Editing a minibinder against an LptE family protein

The target was an LptE family protein from a Saprospiraceae bacterium: MIKTTVLAALCSMALLAGCYSFKGISIPEGAQTFRAGVFEDQTRGTTPPPPTIFNNFTEELKDKIRNETRLDLINSDADIEFTGAITRFDVSYEAPSTNQNAIGGTSGAFNRLTIAVEVSYNYRQDVKKNWKQTFSFYDDFRSDQNLVDVQDELINNIFEQILEQIFQKAFGDW

The starting minibinder was: DLEKLIKEFEFLYSKSIRQIERYKENLRNPSGPNKNDLKLQLRYILKTAKKLEEVFIEIIEALQ

The predicted pose of the binder on its target:
């Protein structure tokens, strides 16, 4: 058992030592700073989001950009500005295919939390690079679970995906 | 109890299949998959797989 654990650790280190081509990020050459305004609540559904998610999303976006680019975070008059709103926070009931029987009688039915975020990207030096786009993702939970009991994990999973989509749109070399 | 554990196992299994299908769709993207996006999707699948393992162990323990 000890030898197997050491072997697994050594294999993991060898995999990390394997150089892989990192996909480059594309930042406008004149850009050195960025900011992100607090994302607004523009949700319209019957499911109220936790009030903390708007600031949490904004801080996670700031952290991602600060950690993954050379851009410096400032509070105003940045070269690149992100603004926007969370526009969906909806739970839907999903009835998947009946071809697969479920153990315990929950025959594939589930609930889905969907979050959408509208983002405005502004580059001060070239307005032709500006864009506005909605990004969305979802995560699933059991039909017999209450959203409030599981929503923190679901929101975290969804935000990770939406933040990556935003990052790829803004800075991906496509 | 056991019935609730089996329901949770089935849900997580079905969820993992849906996550894998989304991963496969991303691999077929004609613009090419982003490496960070692929890693994030695999981490998402791994989170589900870890929960599956936990529930499976609980089922075994319930059977004694």
């Amino acid at each position: 058992m000890i030898k197997t654990t050491v072997l697994a650790a050594l294999c993991s280190m060898a995999l990390l030592a394997g150089c892989y081509s990192f996909k480059g990020i594309s930042i406008p050459e004149g850009a050195q700073t960025f900011r992100a305004g607090v994302f607004e609540d523009q949700t319209r559904g019957t499911t109220p989001p936790p009030p903390t998610i708007f600031n949490n999303f904004t801080e996670e976006l700031k952290d991602k950009i600060r950690n993954e680019t050379r851009l410096d975070l400032i509070n105003s008059d940045a070269d690149i500005e992100f603004t926007g709103a969370i526009t969906r926070f909806d739970v839907s009931y999903e009835a998947p295919s009946t071809n697969q029987n479920a153990i315990g009688g929950t025959s594939g039915a589930f609930n889905r939390l969907t979050i959408a975020v509208e983002v405005s990207y502004n580059y001060r030096q070239d307005v032709k690079k500006n864009w506005k786009q909605t990004f969305s993702f979802y995560d699933d939970f059991r039909s017999d679970q209450n959203l409030v009991d599981v929503q923190d994990e679901l929101i975290n999973n969804i935000f990770e995906q939406i933040l990556e989509q935003i990052f790829q749109k803004a800075f991906g070399d496509w | 109890d056991l019935e609730k554990l089996i329901k949770e196992f089935e849900f997580l299994y079905s969820k993992s299949i849906r996550q894998i299908e989304r991963y496969k769709e991303n691999l077929r993207n004609p613009s090419g998959p982003n490496k960070n996006d692929l890693k994030l999707q695999l981490r998402y699948i791994l989170k589900t797989a870890k929960k599956l393992e936990e529930v499976f162990i609980e089922i075994i323990e319930a059977l004694q």

All structures and outcomes here were predicted by computer, and none was measured.

Trial 1 was R22→W + D37→R. Binder R22 lay against target F137 and Y138, hydrogen bonding to the latter, while binder D37 grazed target E164 and Q168. With both edits, predicted binding was comparable, so the starting design remained the reference, our running best. W22 kept only target F137, R37 met target Q165, and binder R43 paired with target E160. Gains and losses may have cancelled.

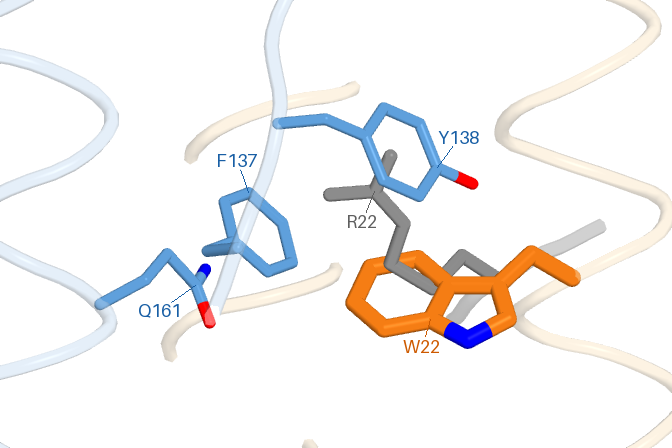
R22→W near target F137, Y138 and Q161, with the old side chain gray, the new one orange and target residues blue. In every panel, a dashed line is a polar contact in that particular model; a bond that most other predictions lack is treated as absent in the text.

Trial 2 was K15→H + L40→T. K15 formed a salt bridge with target D139 and a hydrogen bond to the D140 backbone; L40 rested on target E160, Q161 and E164. The verdict was reduced predicted binding. The binder shifted, H15 hydrogen bonded to target D139, and T40 kept just a backbone hydrogen bond with target Q161. Losing lysine's charge may have contributed.

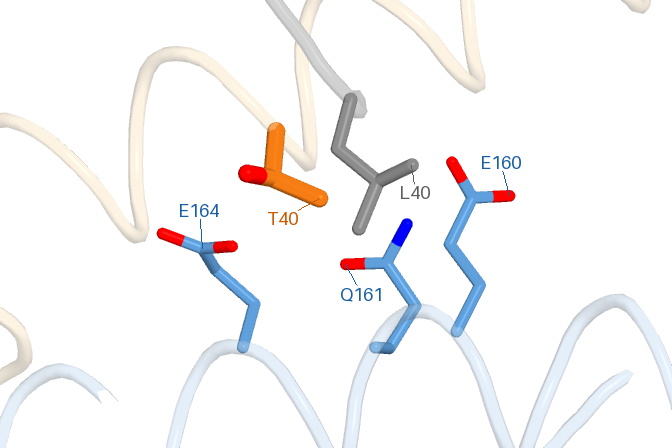
L40→T beside target E160, Q161 and E164.

Trial 3 was E8→Y + E10→L. E8 formed a salt bridge with target R142, while E10 had no lasting partner. The pair was unfavorable for modelled binding. Y8 still leaned on target R142 but could not complement its charge. The binder also shifted and lost salt bridges to target E153 and E160, plausibly adding to the cost.

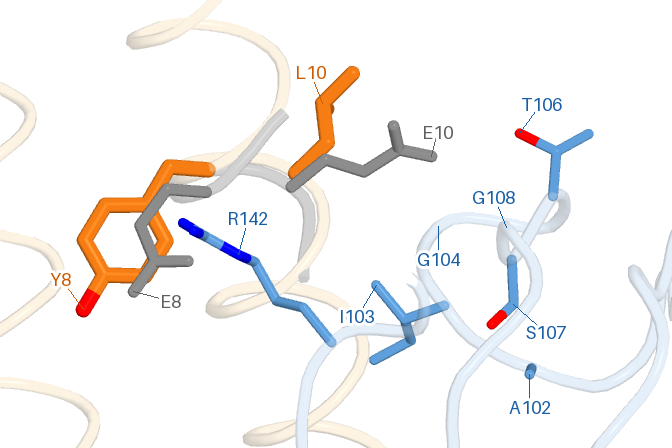
E8→Y + E10→L with target I103, G104, S107 and R142.

Trial 4 was F11→V + N36→H. F11 nestled among target F110, D140, F141 and R142, whereas N36 brushed target E164. With these edits, binding was expected to be far poorer. The binder could not be placed reliably. Perhaps valine was too small to replace the ring, though this trial could not separate the edits.

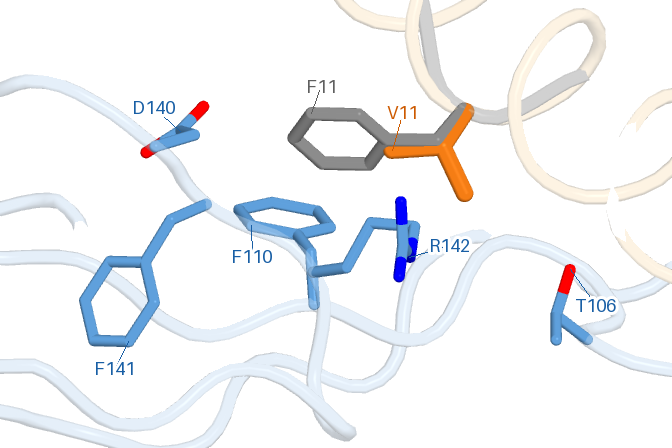
F11→V laid onto the reference pose, near target F110, D140, F141 and R142.

Trial 5 was K15→R alone, changing the lysine that held target D139 and D140. The computed verdict was reduced binding, with no dependable pose. Arginine preserves the charge, so lysine's shape probably mattered too.

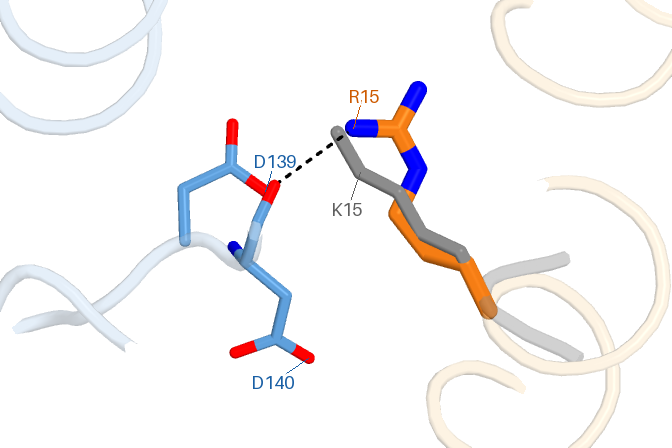
K15→R beside target D139 and D140.

Trial 6 was L40→A + Y44→L, both in the binder's second helix. L40 touched target E160, Q161 and E164; Y44 touched target F137 and N157 and hydrogen bonded to D139. The pair was favorable for predicted binding and became the reference. A40 sat against target E164 with a backbone hydrogen bond to Q161, and L44 retained target F137 and N157. The pose shifted, bringing binder D37 to target Q165 and binder R43 to target E160. Smaller side chains may have let the helix settle better, but neither edit was tested alone.

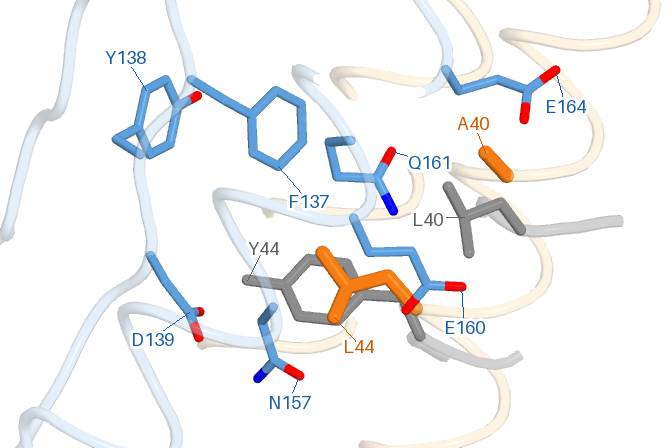
L40→A + Y44→L with target F137, D139, N157, Q161 and E164.

Trial 7 was K15→R + A40→L. K15 held target D139 and D140, and A40 met target Q161 and E164. With both changed, binding was predicted to be poorer. R15 lost the salt bridge to target D139. L40 recovered its earlier contacts, but binder N36, D37 and R43 lost theirs with target Q168, Q165 and E160, respectively. Either the missing bridge or the added bulk could have hurt.

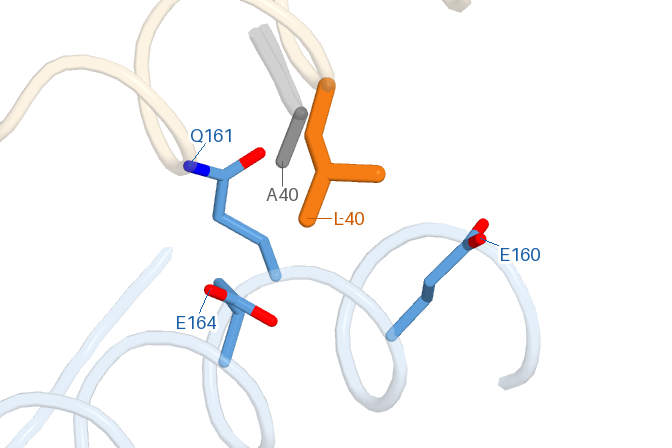
A40→L beside target E160, Q161 and E164.

Trial 8 was R22→I + K51→Y. R22 lay along target F137 and Y138, and K51 paired with target E153. The verdict was greatly reduced predicted binding. No trustworthy pose emerged, so blaming the shorter reach at 22 or the lost charge at 51 remained guesswork.

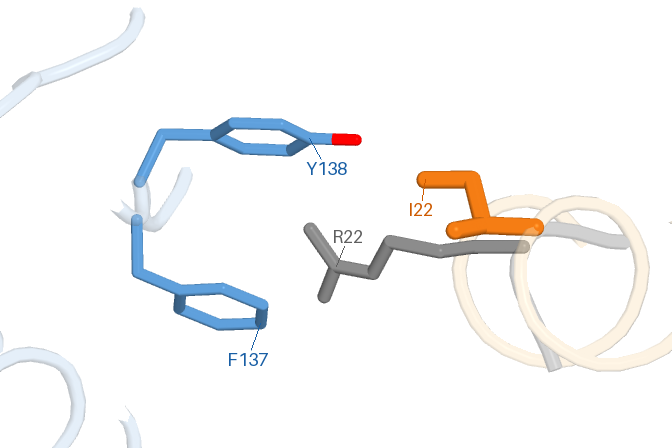
R22→I beside target F137 and Y138.

Trial 9 was A40→R, at the alanine touching target Q161 and E164. It was unfavorable for computed binding. R40 gained a salt bridge with target E164 but approached the positive target K64, and binder N36, D37 and R43 lost the same contacts as in trial 7. That repetition suggested that bulk here disturbed the neighbors.

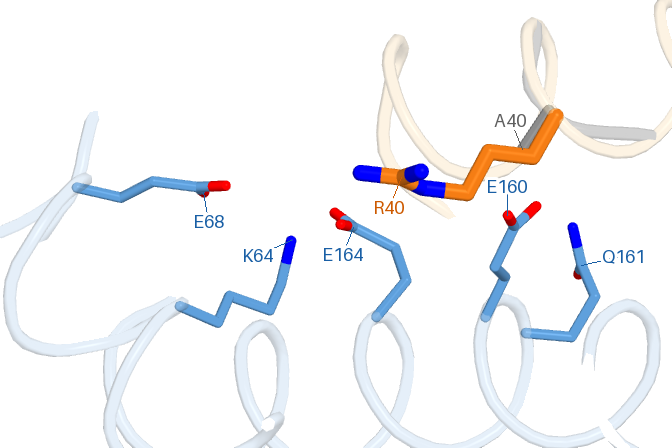
A40→R with the reference laid onto the new pose, near target K64, E160 and E164.

Trial 10 was F11→V alone, replacing the ring among target F110, D140, F141 and R142. With this edit, modelled binding was far poorer. V11 had no stable contact and the binder sat differently, suggesting that the ring anchored the first helix. This edit could by itself have explained trial 4.

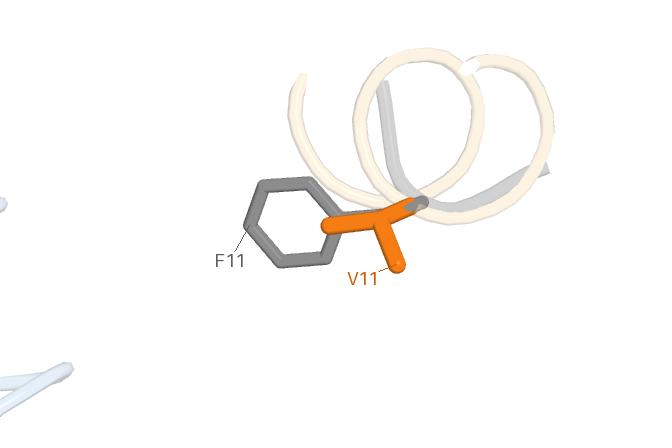
F11→V with the reference laid onto the new pose, and no target residue near enough to draw.

Trial 11 was R18→K + Q41→H. R18 lay on target F110 and paired with D140, close to the target's positive R112; Q41 skimmed target Q161. The predicted verdict was sharply reduced binding. The placement was too uncertain to read contacts. Lysine may have been a poor substitute for arginine's flat, charged group, but histidine could also have been responsible.

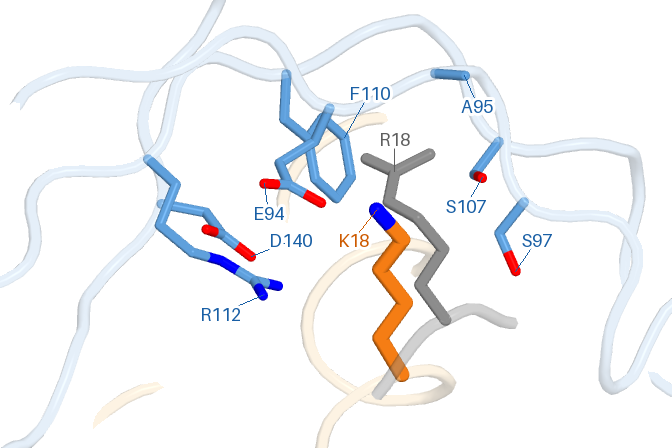
R18→K near target F110, R112 and D140.

Trial 12 was L27→V + P33→Y, in the binder's first helix and connecting loop. Neither old residue consistently touched the target. The pair was strongly favorable for predicted binding and became the reference. V27 still had no steady partner, Y33 only grazed target Q165 and W174, and binder N34 gained packing against target W174. Replacing a rigid proline may have relaxed the loop, but these contacts hardly explained so large a gain.

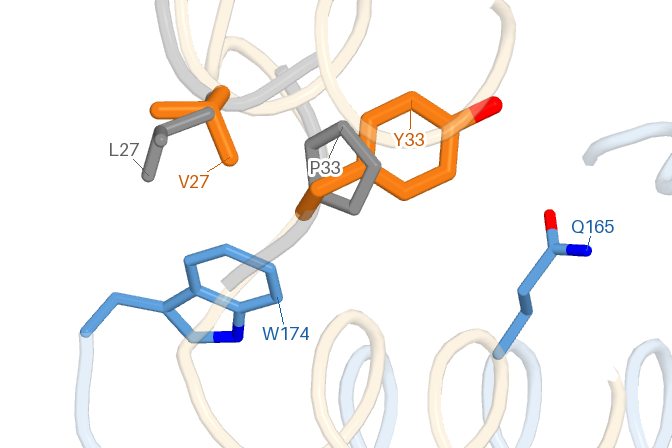
L27→V + P33→Y with target Q165 and W174.

Trial 13 was F11→E + N36→Y. F11 occupied its patch around target F110 and F141, and N36 rested on target Q168. With these edits, binding was expected to be much poorer. The binder took another pose, with Y36 on target W174 and E11 disengaged. A carboxylate probably could not replace the ring's packing, especially beside the acidic target D140.

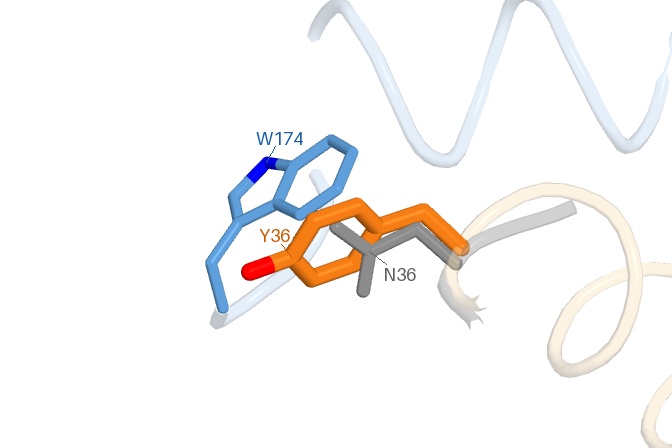
N36→Y with the reference laid onto the new pose, near target W174.

Trial 14 was E25→K, at a first-helix position with no regular target contact. The verdict was improved predicted binding, and this became the reference. K25 had no steady partner either, although binder K7 now touched target R142. Direct contacts offered no explanation; swapping negative for positive may have suited the largely acidic site from a distance.

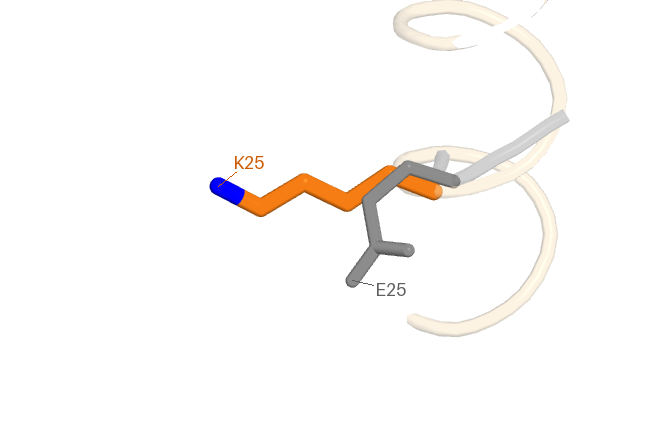
E25→K, with no target residue near enough to draw.

Trial 15 was F11→L + Q41→I. F11 sat in its usual patch, while Q41 now lay on target F137 and made a backbone hydrogen bond with Q161. The pair was highly unfavorable for modelled binding. No reliable pose was found. Hydrophobicity alone may not have sufficed at 11, though the second edit clouded that reading.

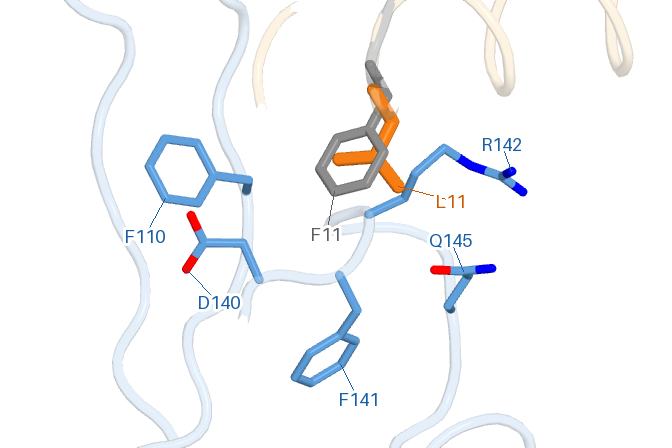
F11→L laid onto the reference pose, near target F110, D140, F141 and R142.

Trial 16 was F11→W + R18→F. Both old residues touched target F110 and D140, with F11 also reaching target F141 and R142. With both replaced, predicted binding was far poorer. W11 kept the same partners, while F18 lay on target Q100 and F110 without the salt bridge to D140. That loss was a plausible cause, though tryptophan's size could also have mattered.

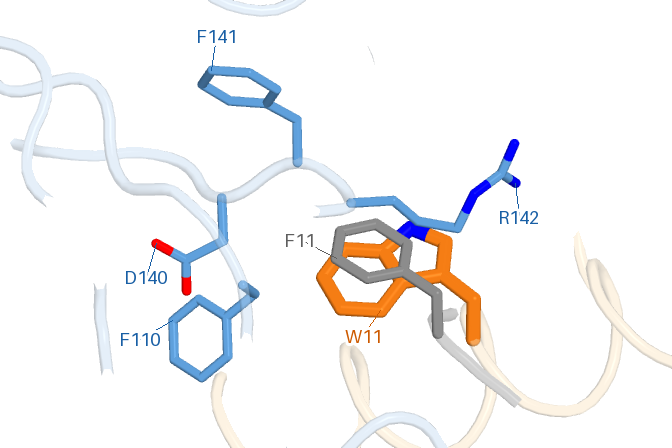
F11→W among target F110, D140, F141 and R142.

The best design came from trial 14 and carried E25→K + L27→V + P33→Y + L40→A + Y44→L. Its predicted binding was far better than the starting design's, and its interface was modelled with confidence.

Its sequence was: DLEKLIKEFEFLYSKSIRQIERYKKNVRNPSGYNKNDLKAQLRLILKTAKKLEEVFIEIIEALQ

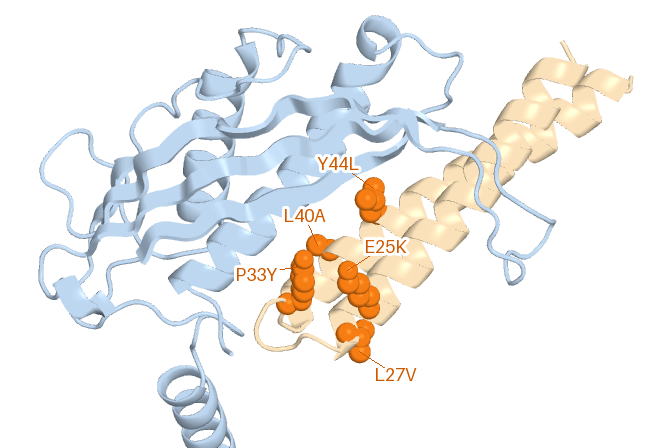
The final complex, with the target pale blue, the binder pale orange and side chains changed from the start as orange spheres.

So what did this target want? On the binder's first helix, the predictions favored phenylalanine at 11, against target F110 and D140 through R142. Around it they favored keeping the charge pairs: E8 with target R142, K15 with target D139, and R18 with target D140. Lysine was preferred to glutamate at 25.

On the second helix, they favored small A40 together with hydrophobic L44, while K47 and K51 held target N157 and E153. They also favored binder V27 with Y33, as a pair, with the loop's N34 against target W174.

They argued against bulk at binder position 40, against replacing F11, and against assuming that arginine could stand in for K15 simply because the charge matched.